The target is a DUF7768 domain-containing protein. Its binding site runs along a helix bearing both greasy and charged side chains, and takes in nearby loops and the chain's tail.

Target sequence: MAIVYIASPYKALAVRESQRKAWAISIATQECLKIMRECEGFTPVSPILQFSYLDEEKHREIALKMGLELLKASDYIYMSTHEDAKYSQGMQEELALAKKLGIKELTLDLPL

The starting design, a 79-residue helical minibinder: SLRARLRAAFREKFIERYGGRSGIDWDALDRFIDEAVDQFMAILGDDDDDGDDEEEEELLEEMNPHINHSIDFFVLLNR

Predicted complex (target, then binder):
Amino acid sequence: MAIVYIASPYKALAVRESQRKAWAISIATQECLKIMRECEGFTPVSPILQFSYLDEEKHREIALKMGLELLKASDYIYMSTHEDAKYSQGMQEELALAKKLGIKELTLDLPL
Amino acid sequence: SLRARLRAAFREKFIERYGGRSGIDWDALDRFIDEAVDQFMAILGDDDDDGDDEEEEELLEEMNPHINHSIDFFVLLNR
């Protein structure tokens, strides 16, 4: 069983602030389900889903630390294909760190 | 209504991206759209729905990336 860290957008989402967390959870959930469906033997882990119960203002440093530990424990990183993901500085930092740690990027093609 | 417009937007975007694809279970698509619309309406919140046509148009445009993401997910589920 391989662990796949799910990198998906949060602050980069072009949505109203009151809806941002709910959209981020929805996107992360879909990405996890995509990996579960397409990649037999992979276990998706999402820092957004895992730490959604935290108040990001009060617990930002702890959430970042725990997210780093999730990434270190992962075998792969998967970058969300959501259109707003291309503007996410946080996702690019996650990818850069994964490369430094030797964690491979998992990519998927749509089965057209 | 916003619900009806959102349902139509899902269908329009699906046809635009996947309209030439064979093997689509169209009944499954309709069920998926109904579920996706329910989830999106929950995110938008009943308390924030004023029924203003200009606000509905702005919301629908903001939702296009989410609609596209969801229909790509449906295609993977129903390959």

Every substitution below is made in the binder, and each mutant is compared with the best design so far. All structures and binding effects are computed estimates that only experiments could confirm.

## F40W and P65Q

Q: Binder Phe40, in helix 2, rests against target Trp23, and binder Pro65, in helix 3, against target Glu83. Is F40W with P65Q an upgrade?

A: No, a predicted downgrade, with no reliable bound arrangement. Tryptophan may be too bulky, or glutamine may alter the local backbone shape.

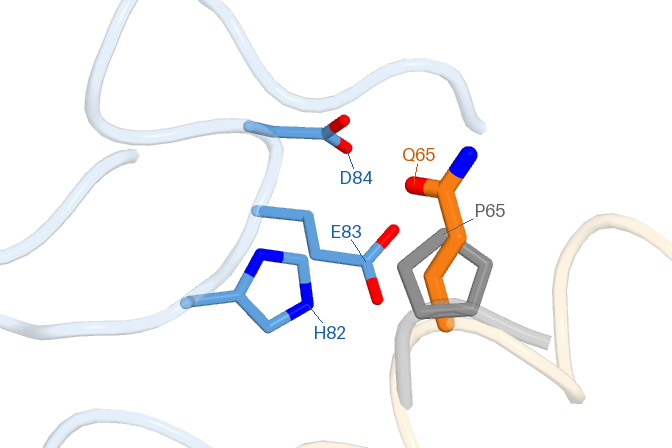
P65Q overlaid on the earlier pose near target His82 and Glu83, with the old side chain gray, the new orange and target residues blue. Throughout, dashed lines are the polar contacts of just the one model drawn; the description keeps to bonds found in a majority of the models.

## E62D and H66Y

Q: Binder Glu62 forms a salt bridge with target Arg16, while binder His66 touches target Val15 and Trp23 and hydrogen-bonds to target His82. Would binding be better or worse after E62D and H66Y?

A: Worse, the prediction says, and the placement is uncertain. Aspartate may fall short of the arginine, or tyrosine may crowd the histidine's niche.

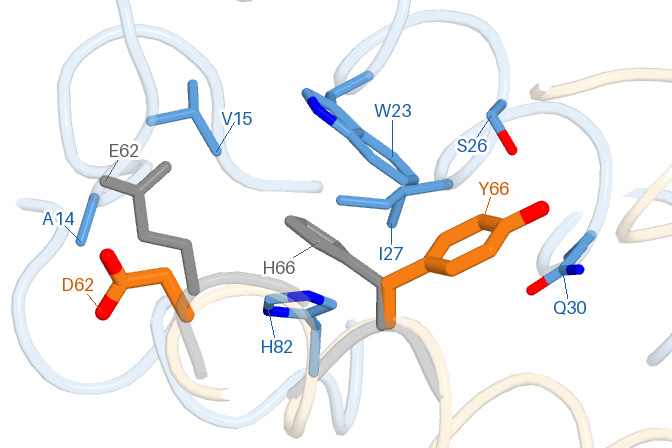
H66Y and E62D on the earlier pose, with target Val15, Trp23 and His82.

## D72S

Q: Binder Asp72, in helix 3, lies against target Leu110. Is D72S likely to hurt the interaction?

A: Yes, it is expected to. No dependable pose emerges, but serine may be too small to keep that contact.

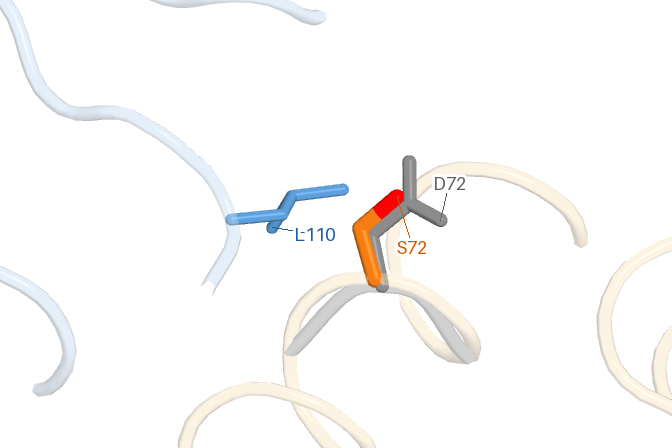
D72S on the earlier pose, beside target Leu110.

## D72K, F73L and L76V

Q: Alongside binder Asp72, Phe73 contacts target Gln30, Leu33 and Lys34, and binder Leu76 meets target Lys34, Glu38, Leu110 and Pro111. Would D72K, F73L and L76V together hurt the binder's grip?

A: No, the modelled grip improves, and all three carry forward. Binder Lys72 only grazes target Lys34 and Thr81, Leu73 meets target Gln30 and Lys34, and Val76 meets target Lys34, Arg37 and Glu38.

Elsewhere, binder Ile43 reaches target Gln19, and binder Arg79 gains a hydrogen bond to target Asp109's backbone, while binder Arg21 loses one to target Pro111. Smaller side chains may seat the helix better, though no substitution can claim sole credit.

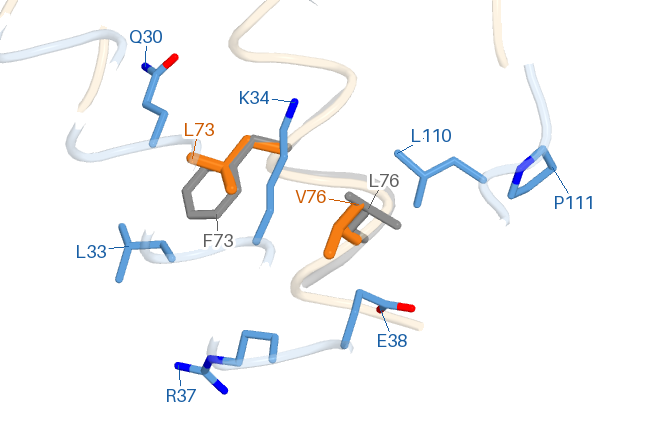
L76V and F73L with target Gln30, Lys34, Arg37 and Glu38.

## E35A, D46V and S70T

Q: Binder Ser70 hydrogen-bonds to target Gln30, while binder Glu35 in helix 2 and Asp46 in a loop make no lasting contact. How would you describe the impact of E35A, D46V and S70T?

A: Positive, by prediction, so all three stay. Binder Thr70 keeps the bond, Ala35 and Val46 remain off the interface, and binder Leu59 now touches target Arg16. The contacts don't reveal which substitution helps.

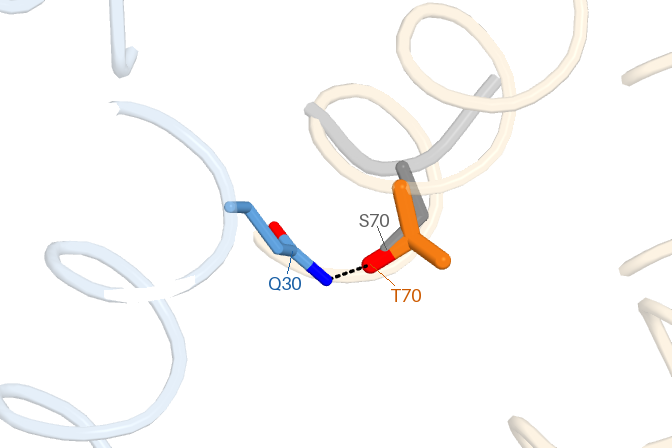
S70T beside target Gln30.

## F40M, E62D and K72F

Q: Binder Phe40 touches target Trp23, Glu62 pairs with target Arg16, and Lys72 now leans on target Leu112. Is combining F40M, E62D and K72F an upgrade?

A: No, a large predicted downgrade, without a trustworthy pose. Removing a ring, shortening an acid or losing a positive charge could each be responsible.

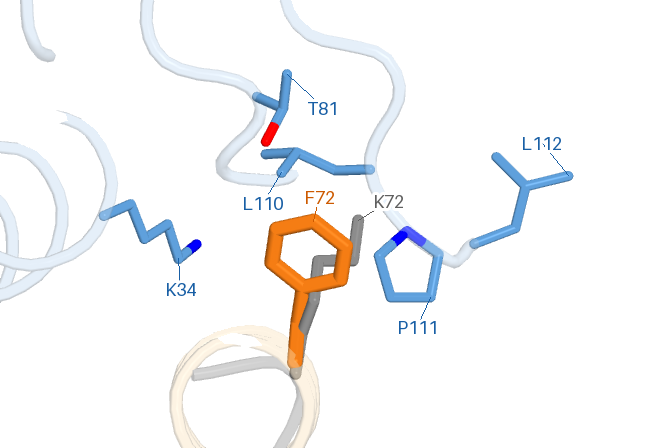
K72F on the earlier pose, near target Leu110, Pro111 and Leu112.

## L73Y

Q: Binder Leu73 sits among target Gln30, Leu33 and Lys34. Would the binder hold better or worse after L73Y?

A: Much worse, as modelled. Binder Tyr73 keeps target Gln30 and Leu33 but loses Lys34. Binder His69 also loses its hydrogen bond to target Glu31, and binder Val75 and Val76 part from target Pro111 and Arg37, respectively. The larger ring probably displaces the helix, consistent with the earlier gain when phenylalanine was replaced here.

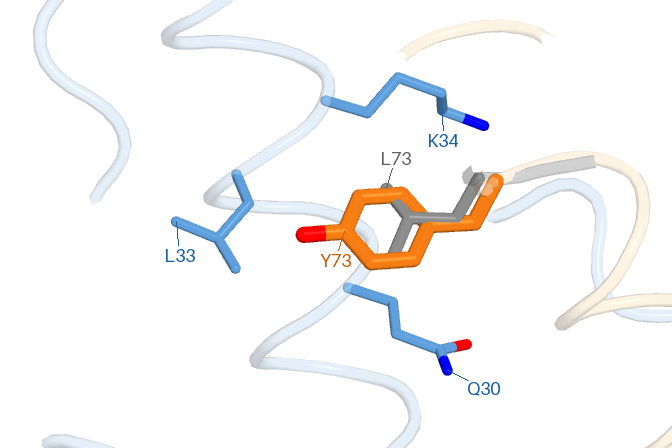
L73Y among target Gln30, Leu33 and Lys34.

## I43Y, H66W and H69T

Q: Binder Ile43 touches target Gln19, Ala22 and Trp23. Binder His66 hydrogen-bonds to target His82, and binder His69 to target Gln30 and Glu31. Are I43Y, H66W and H69T likely to hurt?

A: Yes, the predicted damage is severe, and no clear pose remains. Two larger rings may overcrowd the area around target Trp23, while threonine probably lacks histidine's reach.

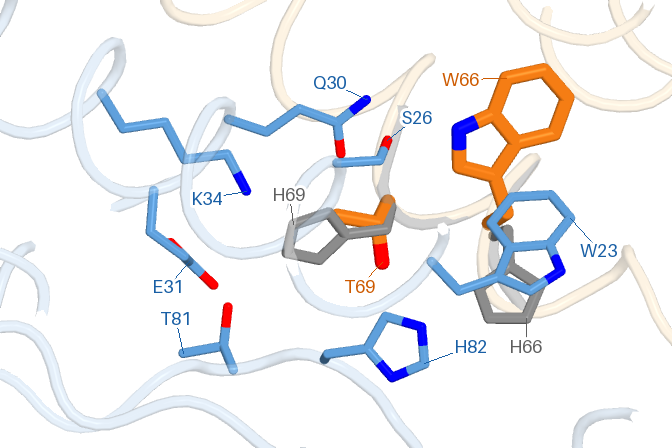
H69T and H66W on the earlier pose, with target Trp23, Gln30, Glu31 and His82.

## F40L and V75W

Q: Binder Phe40 lies against target Trp23, and binder Val75 against target Pro111. Would the F40L, V75W mutant loosen the grip?

A: Yes, computed binding weakens sharply, leaving the contacts unresolved. Leucine may cover the target's ring less well, or tryptophan may not fit beside its tail.

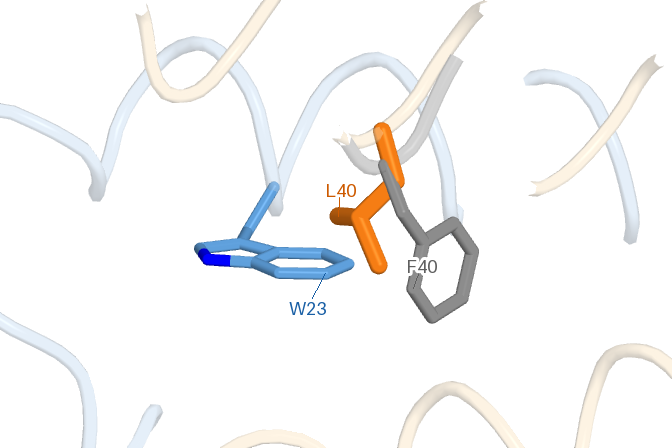
F40L on the earlier pose, beside target Trp23.

## R21Y, H66M and V75M

Q: Binder Arg21, in a loop, brushes target Pro111, which binder Val75 also contacts. Binder His66 links target Trp23 and His82. What is the impact of R21Y, H66M and V75M?

A: Strongly negative in the prediction, with no settled placement. Methionine cannot reproduce histidine's hydrogen bond, a plausible cause, though the other substitutions may contribute.

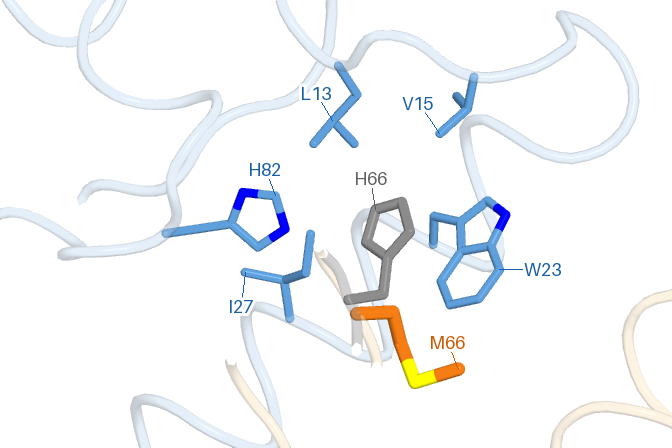
H66M on the earlier pose, near target Trp23 and His82.

## F40M, V76N and R79N

Q: Binder Phe40 meets target Trp23, and Val76 nestles among target Lys34, Arg37, Glu38 and Pro111. The binder's terminal Arg79 salt-bridges target Glu38 and hydrogen-bonds to target Arg37 and Asp109. Are F40M, V76N and R79N an upgrade?

A: No, a steep computed downgrade, and the pose is unreliable. Asparagine offers neither valine's greasy surface nor arginine's charge, and losing the phenylalanine ring may add to the cost.

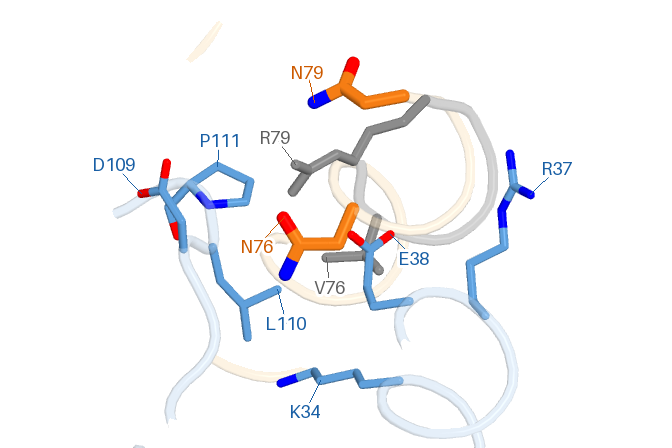
V76N and R79N on the earlier pose, with target Arg37, Glu38 and Asp109.

## Q39E

Q: Binder Gln39, in helix 2, has no persistent target contact. Would binding be better or worse after Q39E?

A: Better, as predicted by the comparison, and this becomes the best design so far. Binder Glu39 hydrogen-bonds to target Ser26. Glutamate is about as long as glutamine, so its stronger, charged acceptor probably makes the difference.

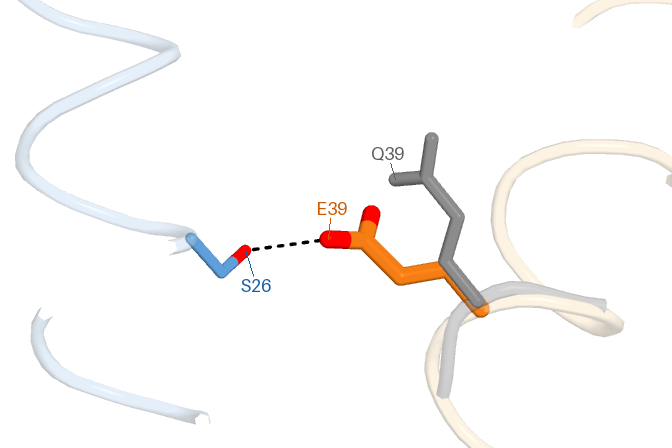
Q39E beside target Ser26.

## L59H

Q: Binder Leu59, in helix 3, lies along target Arg16. Is L59H likely to harm the interaction?

A: Yes, a large loss is expected, and the binder cannot be placed reliably. Leucine may suit the hydrocarbon stretch of arginine better than a polar ring does.

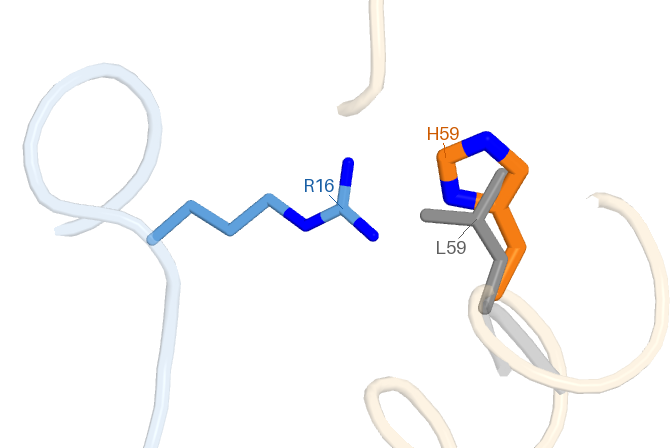
L59H on the earlier pose, beside target Arg16.

## E58L, L77T and R79K

Q: Binder Glu58 skims target Arg16, Leu77 contacts target Arg37 and hydrogen-bonds to it through the backbone, and Arg79 holds target Arg37, Glu38 and Asp109. Would E58L, L77T and R79K hurt the grip?

A: Yes, predicted binding is far weaker. Binder Leu58 and Lys79 find no steady partner, and Thr77 keeps the contact without the bond. Binder Ile43 loses target Gln19, and binder His69 its bond to target Glu31. Charge alone may not replace arginine's forked, hydrogen-bonding tip.

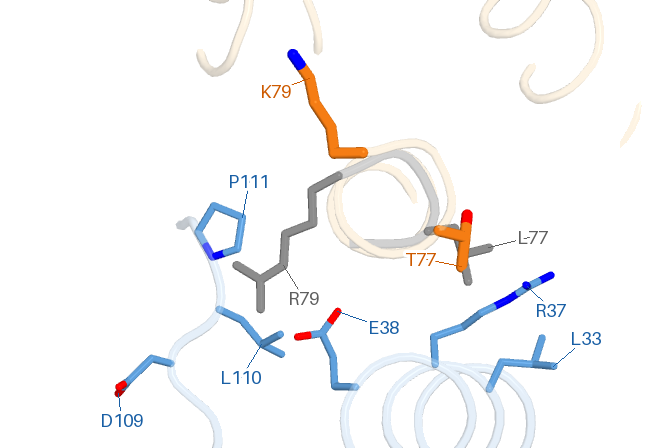
R79K and L77T with target Arg37, Glu38 and Asp109.

## K72L

Q: Binder Lys72 now touches target Pro111 and hydrogen-bonds to its backbone. How would you describe the impact of K72L?

A: Very negative, as computed, with no convincing pose. Leucine's side chain cannot donate that bond, suggesting that this position benefits from both length and a polar tip.

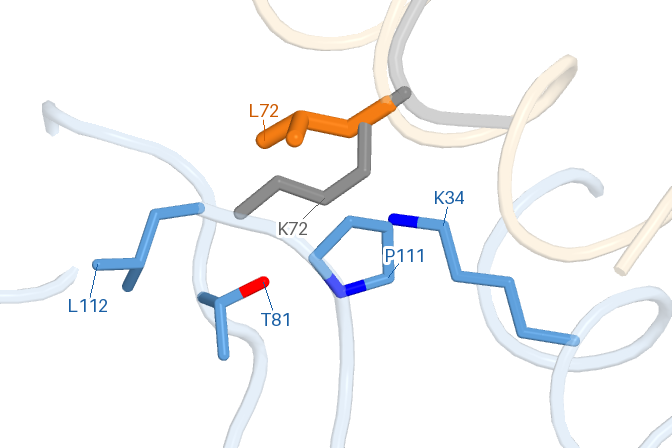
K72L on the earlier pose, near target Pro111 and Leu112.

## Y18F, E39D and V76S

Q: Binder Tyr18, in helix 1, rests on target Leu112, Glu39 bonds to target Ser26, and Val76 contacts target Arg37, Glu38 and Pro111. Is Y18F with E39D and V76S an upgrade?

A: No, a major predicted downgrade. Binder Ser76 gains hydrogen bonds to target Arg37 and Glu38, but Phe18 scarcely reaches target Leu112 and the shorter Asp39 loses target Ser26. Binder Ile43, His69 and Val75 also lose interactions. The new bonds apparently cannot offset these losses.

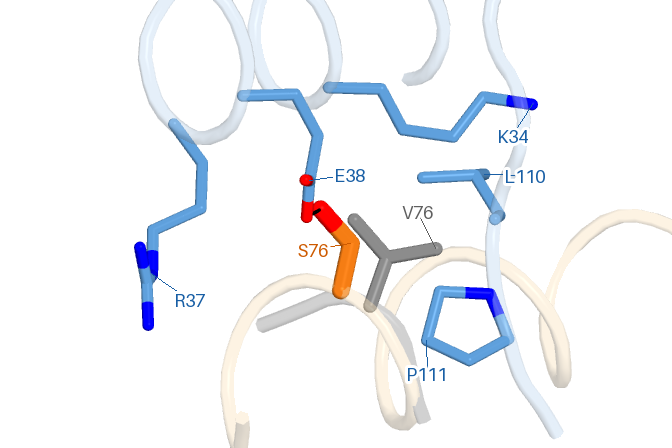
V76S with target Arg37, Glu38 and Pro111.

## E57A and I71L

Q: Binder Glu57 and Ile71 sit in helix 3 without steadily touching the target. Would binding be better or worse after E57A and I71L?

A: Better in the prediction, so both are kept. Neither new residue engages the target, although binder Lys72 gains contact with target Leu110. The cause is unclear, but alanine and leucine both favor helices and might steady this one.

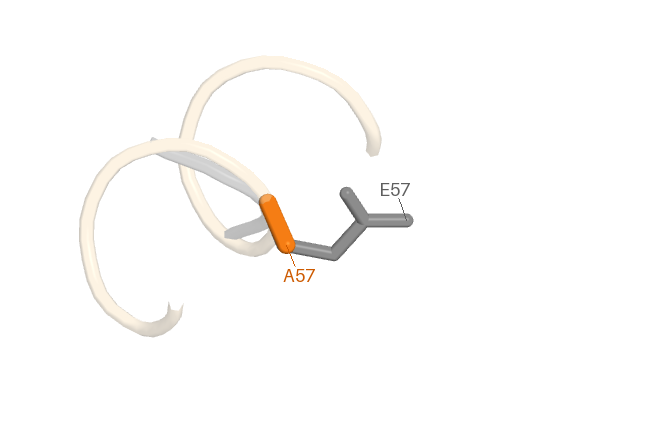
E57A, with no target residue close enough to draw.

## L59H and M63S

Q: Binder Leu59 touches target Arg16, and binder Met63 touches target Trp23. Are L59H and M63S likely to hurt?

A: Yes, modelled binding suffers badly, and the pose is uncertain. L59H is already costly alone, so the effect of shrinking methionine is unknown.

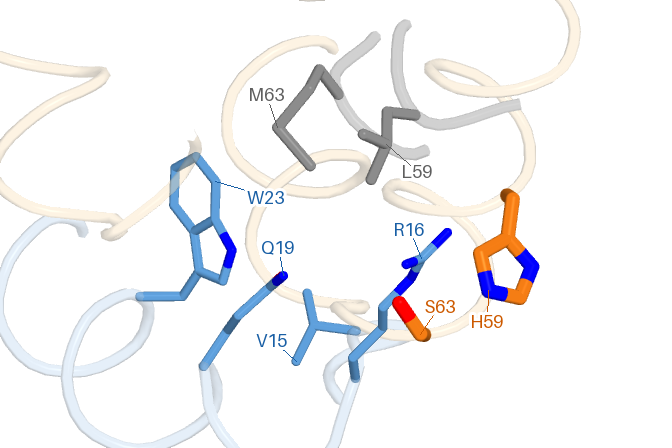
L59H and M63S on the earlier pose, with target Arg16 and Trp23.

## What this target wants

The best design overall: SLRARLRAAFREKFIERYGGRSGIDWDALDRFIDAAVDEFMAILGVDDDDGDDEEEAELLEEMNPHINHTLKLFVVLNR

It carries E35A, Q39E, D46V, E57A, S70T, I71L, D72K, F73L and L76V. It is predicted to bind far better than the start, with a confidently modelled interface.

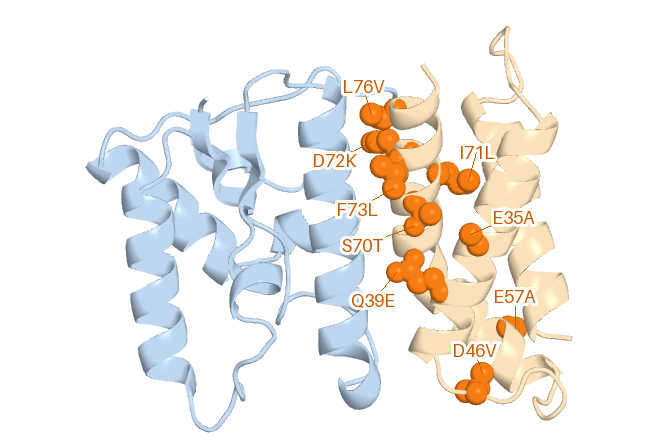
The final complex, with the target pale blue, the binder pale orange and substituted side chains as orange spheres.

Binder helix 3 carries most of the interface. The predictions favor hydrophobic cover for target Trp23 from binder Phe40, Ile43 and Met63, with binder Leu59 and Glu62 flanking target Arg16. In the middle they favor hydrogen bonders: binder Glu39 for target Ser26, His66 for target His82, and His69 and Thr70 for target Gln30.

Toward the binder's end, they favor a long, charged Lys72 by the target's tail, modest hydrophobic side chains at 73 and 76, and Arg79 for target Glu38 and Asp109.

The clearest things to avoid in the binder are histidine at 59, serine or leucine at 72, and tyrosine at 73. Replacing binder Phe40, Glu62, His66, Val75 or Arg79 also looks risky, though that evidence comes only from combined substitutions.